User: The target is bacterial phosphoheptose isomerase: MRDRIIDIINDSIHIKERILHEQIDNIIKAAKTIIASLKSGGKVLIFGNGGSAADAQHIAAEFVGRFQAERKALPAISLNTNTSILTALSNDYGYEIVFSRQIEALARPGDVAIGISTSGKARNVLLAMKKAKEMGLKTICLTGGSGGELLKCAGLCFIVPSAVTARIQEAHITIGHIICELVENGLIK

The starting minibinder is: MSKYEKWLEAEANETPEERKRKIEILAAFHKRVIKGEMSLEEYQEVYRRFRYGEDVDAVVAEFN

In silico complex, binder last:
């Protein structure tokens, strides 16, 4: 029990060290991409499955509410929250299109799509990212391991160097919070 | 020796330069994983062996 806890915490620390050494420029690029879109009247659409659905809701809430500063609400939508849409699309067409159909309906050129898949292989995330790119959205992915097929669908991709879903998700929310702070501050000044 | 004691010993003997070198090597191996030139499982093995104090150059040689 003790040794396993130590391994888990050390893995989490290592992953943050990798973000520090490898991802600073990508975080800046992601923040600048989102700032530019929001200044031009665009919005952020965020989606993922399971724990990544929770991350999508969390990040969207930081934009619509606030992260650390008082400011105007920023337009962001998590695509995993309307259970009527999810159940109807799943029943009538299949779970694989539940995010891409919403991108088709709600997104406009210049919006930002953020697809979250720890494996990079989630079919519904892949289809939504492909649709977003086709429609002229800026595309950012949060993934892990080898990055999977998401690498081909996104203009900017964060690939957490781990095979463990929980370690990847810890990194994803860390990156997400940093981006929220940078975007918030970049729009206030 | 427990994993905790091995980890403490390895960390106590590591310089900042050695830590940075390990991170750079792991980043390079991870790029090979992304390109399909190395499996994610092989990458995890390299990472674990570095964590628990195996000789960095010897480990790298096994995977080159």
């Amino acid at each position: 029990m003790r040794d396993r806890i130590i391994d888990i915490i050390n893995d989490s620390i290592h992953i943050k060290e990798r973000i520090l050494h490898e991802q600073i420029d990508n975080i800046i690029k992601a923040a600048k991409t989102i700032i530019a879109s929001l200044k031009s009247g665009g919005k952020v659409l965020i989606f993922g499955n399971g724990g990544s659905a929770a991350d999508a809701q969390h990040i969207a809430a930081e934009f619509v509410g606030r992260f650390q500063a008082e400011r105007k609400a920023l337009p962001a939508i998590s695509l995993n929250t309307n259970t009527s849409i999810l159940t109807a699309l799943s029943n009538d067409y299949g779970y694989e299109i539940v995010f891409s159909r919403q991108i088709e309906a709600l997104a406009r050129p210049g919006d930002v799509a953020i697809g979250i898949s720890t494996s990079g292989k989630a079919r519904n995330v892949l289809l939504a990212m492909k649709k977003a790119k086709e429609m002229g959205l800026k595309t950012i992915c949060l993934t892990g391991g080898s990055g999977g097929e998401l690498l081909k669908c996104a203009g900017l991709c964060f690939i957490v160097p781990s095979a463990v879903t929980a370690r990847i998700q810890e990194a994803h929310i860390t990156i997400g919070h940093i981006i929220c702070e940078l975007v918030e501050n970049g729009l206030i000044k | 020796m427990s994993k905790y004691e091995k980890w403490l010993e390895a960390e106590a003997n590591e310089t900042p330069e050695e830590r940075k070198r390990k991170i750079e090597i792991l980043a390079a191996f991870h790029k090979r994983v992304i390109k399909g030139e190395m499996s994610l499982e092989e990458y995890q093995e390299v990472y674990r062996r570095f964590r628990y104090g195996e000789d960095v150059d010897a480990v790298v040689a096994e995977f080159n």

Model: All structures and binding outcomes here are computational predictions, and none has been measured.

User: What happens with S2Y and I23N? The binder's S2 only grazes target D3, while its I23, in helix 2, rests against target E17 and H21.

Model: This mutant is predicted to diminish binding. Y2 still only grazes D3, and N23 keeps H21 but loses E17. A small polar amide may cover those side chains less well than isoleucine, though the two substitutions cannot be separated.

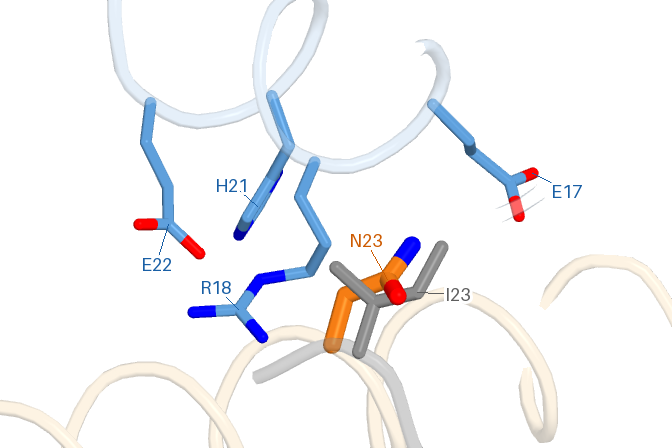
I23N beside target E17, R18, H21 and E22, with the old side chain gray, the new one orange and target residues blue. Dashes in these pictures mark polar contacts in a single prediction; the description keeps to bonds found in a majority of the models.

User: What about R19K and Y43F on the starting design? Binder R19 forms a salt bridge with target E17, and Y43, in helix 3, hydrogen-bonds to target R18 and lies against P161.

Model: The mutant is far inferior by the score, with no reliable placement on the target. Phenylalanine lacks the hydroxyl for that hydrogen bond, and lysine has less reach than arginine. Either could matter.

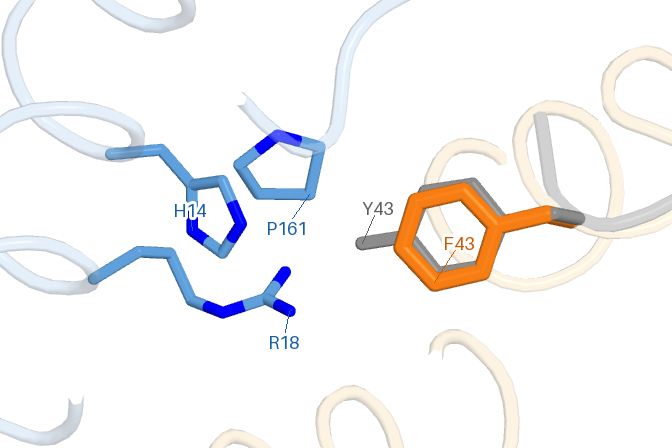
Y43F, overlaid on the earlier pose, near target H14, R18 and P161.

User: And Y4N with Y47S? Binder Y4, in helix 1, leans on target I6. Y47, in helix 3, hydrogen-bonds to target D11 and packs against H14.

Model: Together they are predicted to diminish binding. N4 still meets I6 and S47 hydrogen-bonds to H14, but the D11 bond is gone. Losing two large rings probably reduces the buried surface.

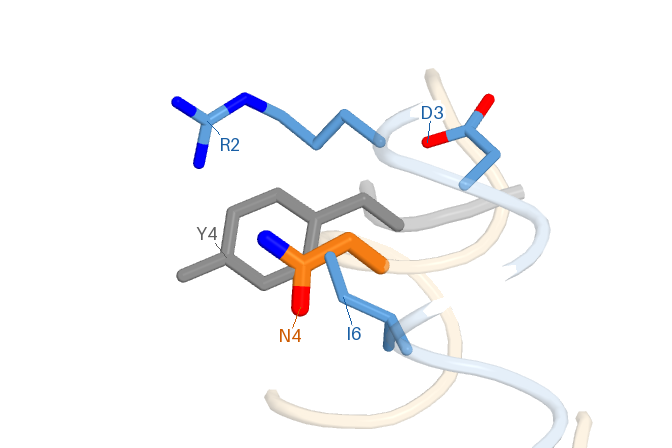
Y4N near target R2, D3 and I6.

User: Suppose Y47K replaces that same tyrosine, along with A27S, where the binder's helix 2 touches target E22?

Model: Predicted binding falls sharply, and the docking becomes uncertain. Lysine could in principle pair with D11, but it offers H14 no ring. The more polar S27 may also contribute.

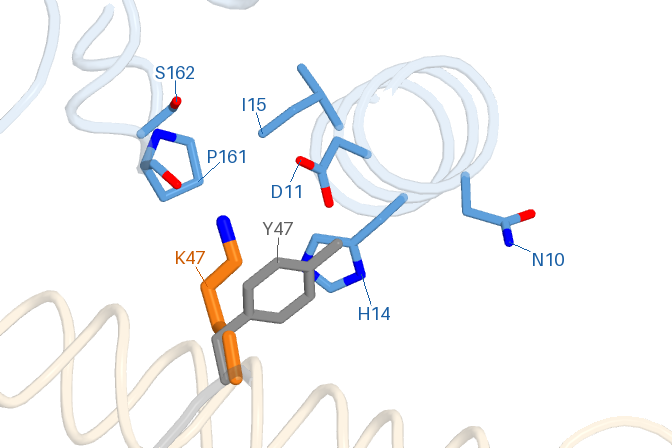
Y47K, overlaid on the earlier pose, near target N10, D11 and H14.

User: How do H30M and L40M fare? Binder H30, in helix 2, hydrogen-bonds to the backbone of target G145 and contacts I159 and P161. L40, in helix 3, covers target G145 and A163.

Model: They are predicted to diminish binding greatly, leaving no trustworthy pose. Methionine cannot reproduce histidine's hydrogen bond, which makes H30M a plausible cause, although it is not isolated.

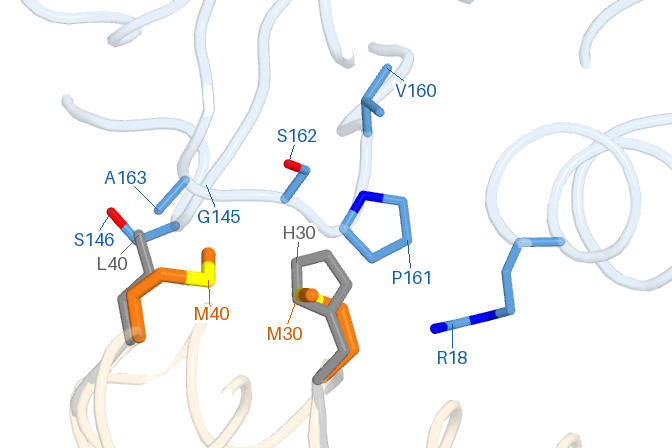
H30M and L40M, overlaid on the earlier pose, near target G145, P161 and A163.

User: What does Q44N do alone? Binder Q44, in helix 3, sits against target A163.

Model: It is superior by the score and becomes the best design so far. The shorter amide hardly reaches A163, while binder W7 gains contact with target I6. The binder may settle a little differently, but the local contacts do not explain the gain.

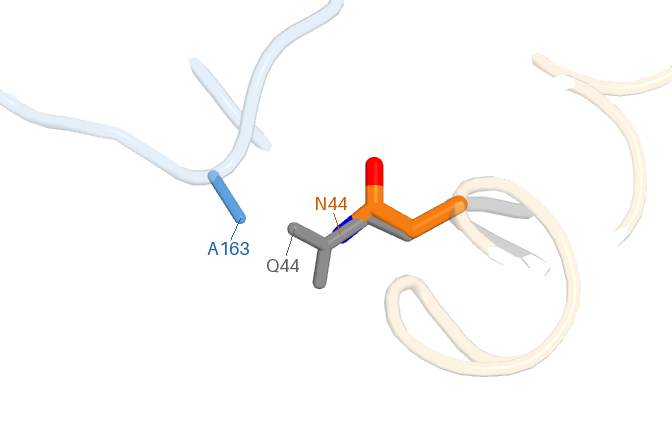
Q44N beside target A163.

User: Keeping N44, what about I23L and L26T in helix 2? Binder I23 lies on target E17 and H21, and L26 just brushes target H14 and R18.

Model: This mutant is far inferior by the score and has no dependable pose. Threonine is smaller, more polar and less favorable in a helix than leucine, so it might unsettle helix 2.

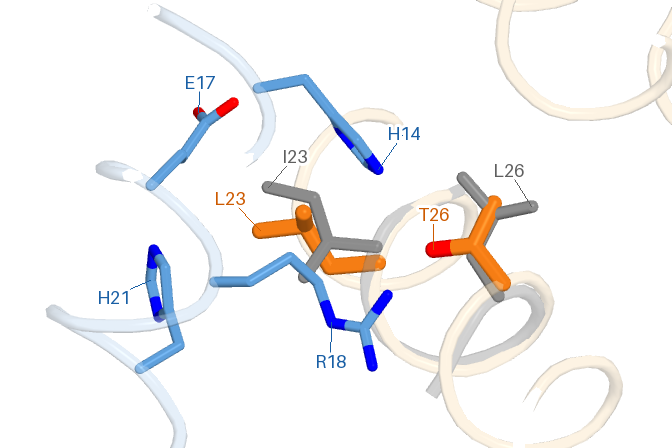
I23L and L26T near target H14, E17, R18 and H21.

User: And I34L with Y47Q? Binder I34, in helix 2, meets target I159, and Y47 sits at target D11 and H14.

Model: A steep drop in binding is predicted, again without a credible pose. Serine, lysine and glutamine at binder position 47 all appear in inferior mutants, suggesting that tyrosine matters, though each comes with a second substitution.

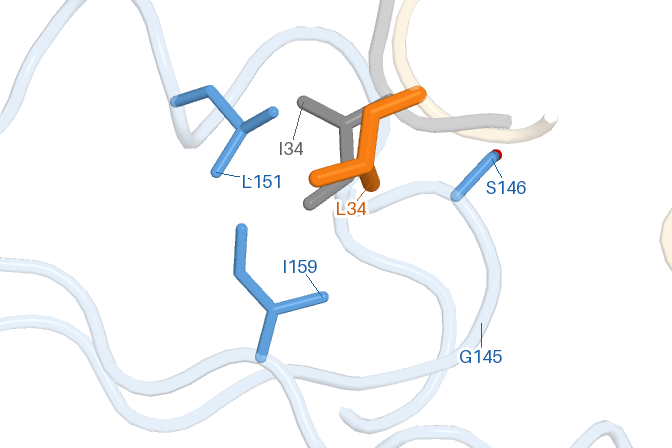
I34L near target G145, S146, L151 and I159.

User: What about K3R and R51A? In the best design so far, binder K3, in helix 1, skims target D3 and D7. R51, in helix 3, forms salt bridges with target D7 and D11 and touches N10.

Model: The pair is predicted to diminish binding severely, and the binder's placement is unresolved. Alanine removes a positive charge facing two aspartates, which R3 presumably cannot make up for.

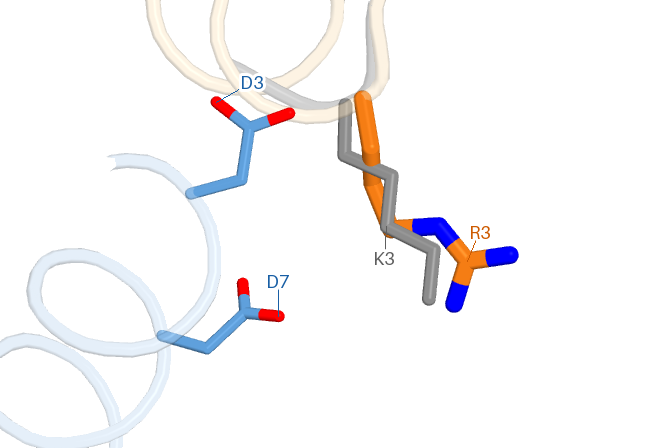
K3R, overlaid on the earlier pose, near target D3 and D7.

User: How about K20L with L40M? Binder K20, in helix 2, has no lasting target contact, and L40 rests on target G145 and A163.

Model: This mutant is predicted to boost binding and becomes the best design so far. L20 lightly touches target H21, and M40 adds S162 to the leucine's contacts. Flexible methionine may follow this loop better, though the credit is shared. Its tolerance here also points toward H30M as the earlier problem.

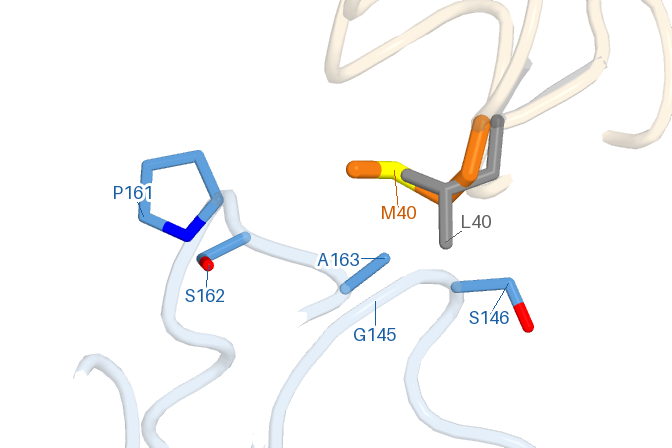
L40M near target G145, S146, P161, S162 and A163.

User: With L20 and M40 carried forward, what do I23L and L26T do? The old residues still lie at target E17 and H21, and loosely at H14 and R18, respectively.

Model: The mutant is far inferior by the score. Both new residues keep those contacts, but binder A27 leaves target E22, and R19 no longer packs against E17. Binder Y4 gains target R2. Helix 2 may be seated less well.

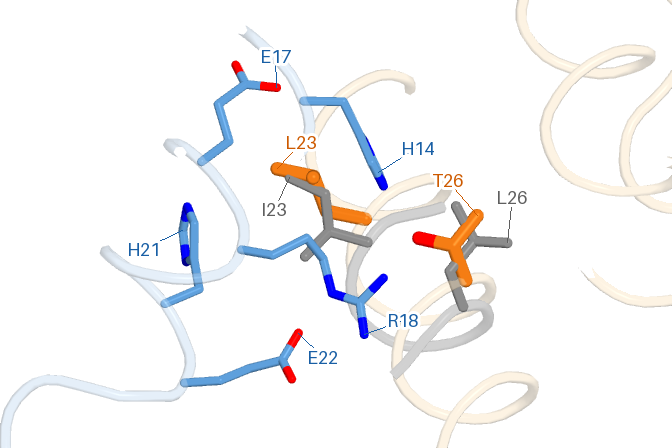
I23L and L26T near target H14, E17, R18, H21 and E22.

User: And L26T alone, replacing the leucine that brushes target H14 and R18?

Model: It is predicted to diminish binding, though less than the pair. T26 brushes the same residues, while binder R19 again loses its packing on target E17. Leucine's bulk or helix preference probably matters more than its light contact suggests.

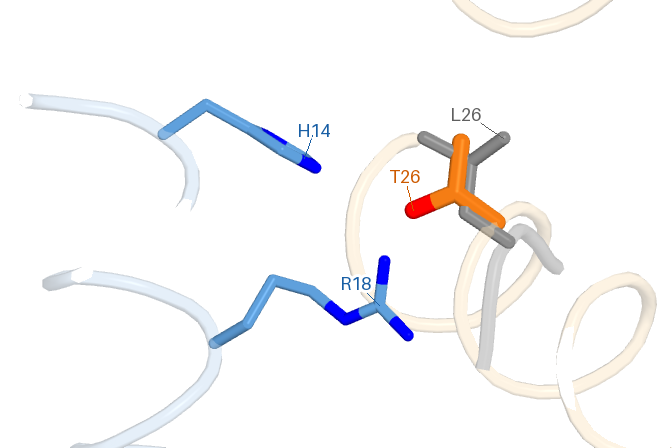
L26T beside target H14 and R18.

User: What about E54D? Binder E54 is in a loop, without persistent target contact.

Model: Predicted binding is essentially unchanged, so the best design so far stays. D54 keeps the charge and also stays clear of the target. The R19 packing on E17 disappears here too, so that loss alone is unlikely to explain L26T.

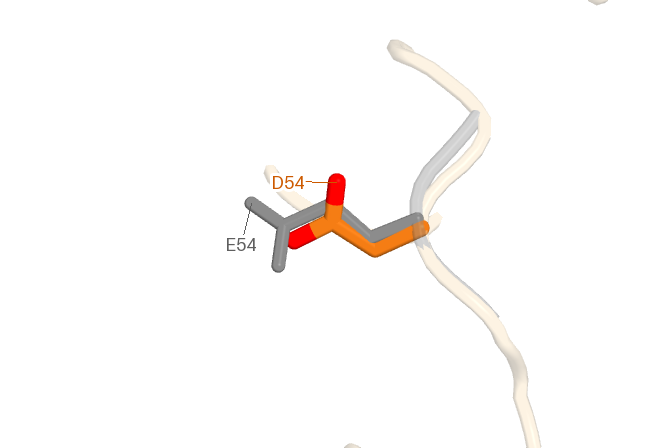
E54D, with no target residue close enough to show.

User: And E24D? Binder E24, in helix 2, also lacks a regular partner on the target.

Model: It is about level by the score and is not kept. D24 gains a hydrogen bond to target H21, perhaps worth little because water competes for such bonds.

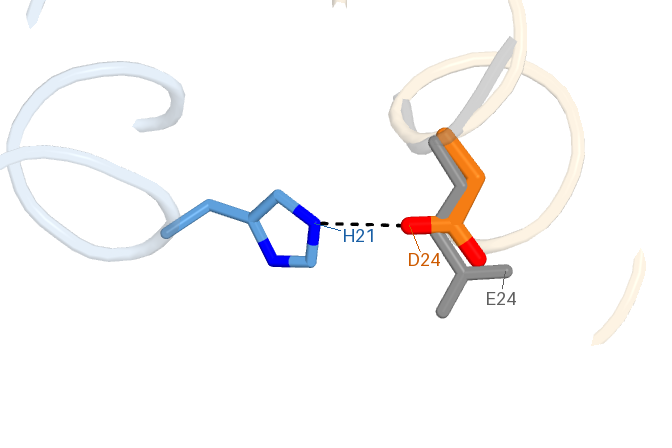
E24D beside target H21.

User: What of S2D with I23L? Binder S2, in the N-terminal loop, now has no stable contact, and I23 rests on target E17 and H21.

Model: This mutant is predicted to boost binding and is the new best design so far. Binder D2 forms a salt bridge with target R2, and K3 now packs against target D3, I6 and D7. L23 retains E17 and H21, although binder W7, R19 and A27 each lose a packing contact. The new charge pair may anchor the start of helix 1, but neither substitution is tested alone.

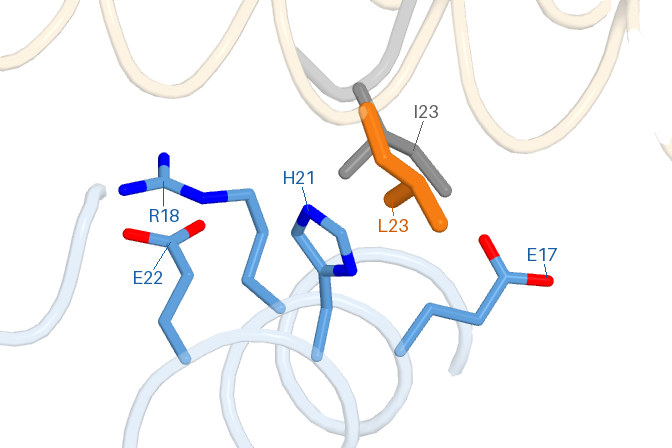
I23L near target E17, R18, H21 and E22.

User: From there, what about D2Y and L26H? Binder D2 pairs with target R2, and L26 now packs against target H14.

Model: The mutant is far inferior by the score. Y2 loses the salt bridge and finds no steady partner. H26 contacts target H14 and R18, but binder H30 and Y43 lose their packing on R18 and H14, respectively, and K3 leaves target I6. The missing charge and a histidine disturbing its neighbors could both contribute.

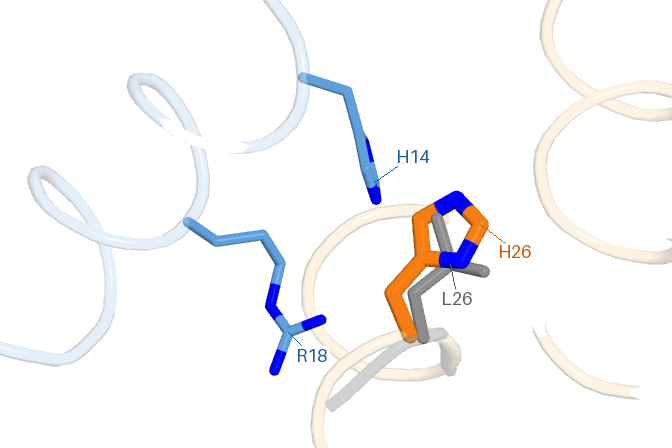
L26H beside target H14 and R18.

User: Which design is best overall, and what does this target want?

Model: The best carries S2D, K20L, I23L, L40M and Q44N: MDKYEKWLEAEANETPEERLRKLEILAAFHKRVIKGEMSMEEYNEVYRRFRYGEDVDAVVAEFN

It is far superior to the start by the score, with a confidently predicted interface.

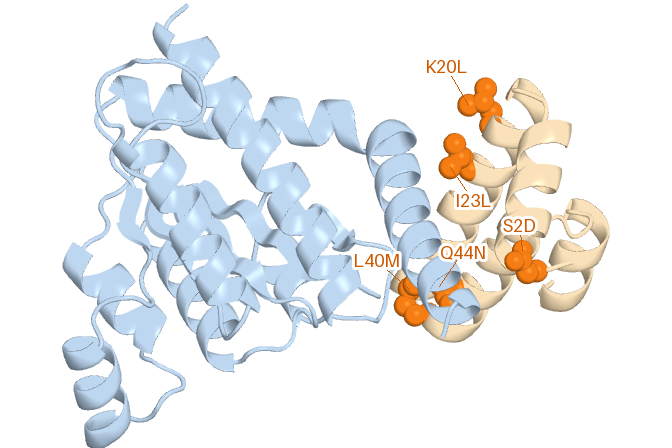
The final complex, with the target pale blue, the binder pale orange and side chains that differ from the start as orange spheres.

The predictions favor complementary charges along the target's N-terminal helix. Binder D2 pairs with target R2, K3 with D7, R48 with D7 and D11, and R19 and R51 with E17. They also favor aromatic residues that both pack and hydrogen-bond: binder Y47 at target D11 and H14, Y43 at H14 and R18, Y52 at D7 and N10, and H30 at R18 and the G145 backbone.

Nonpolar surfaces complete the modelled interface. Binder Y4 and W7 cover target I6 and N10, L23 lies on E17 and H21, L26 on H14, I34 on I159, and M40 along the P161 to A163 loop. Beside that loop, asparagine is preferred to glutamine at binder position 44.

The predictions disfavor threonine at binder position 26. With less certainty, since these substitutions come in pairs, they also argue against histidine at 26, asparagine at 23, tyrosine at 2, and replacing H30, Y43, Y47 or R51.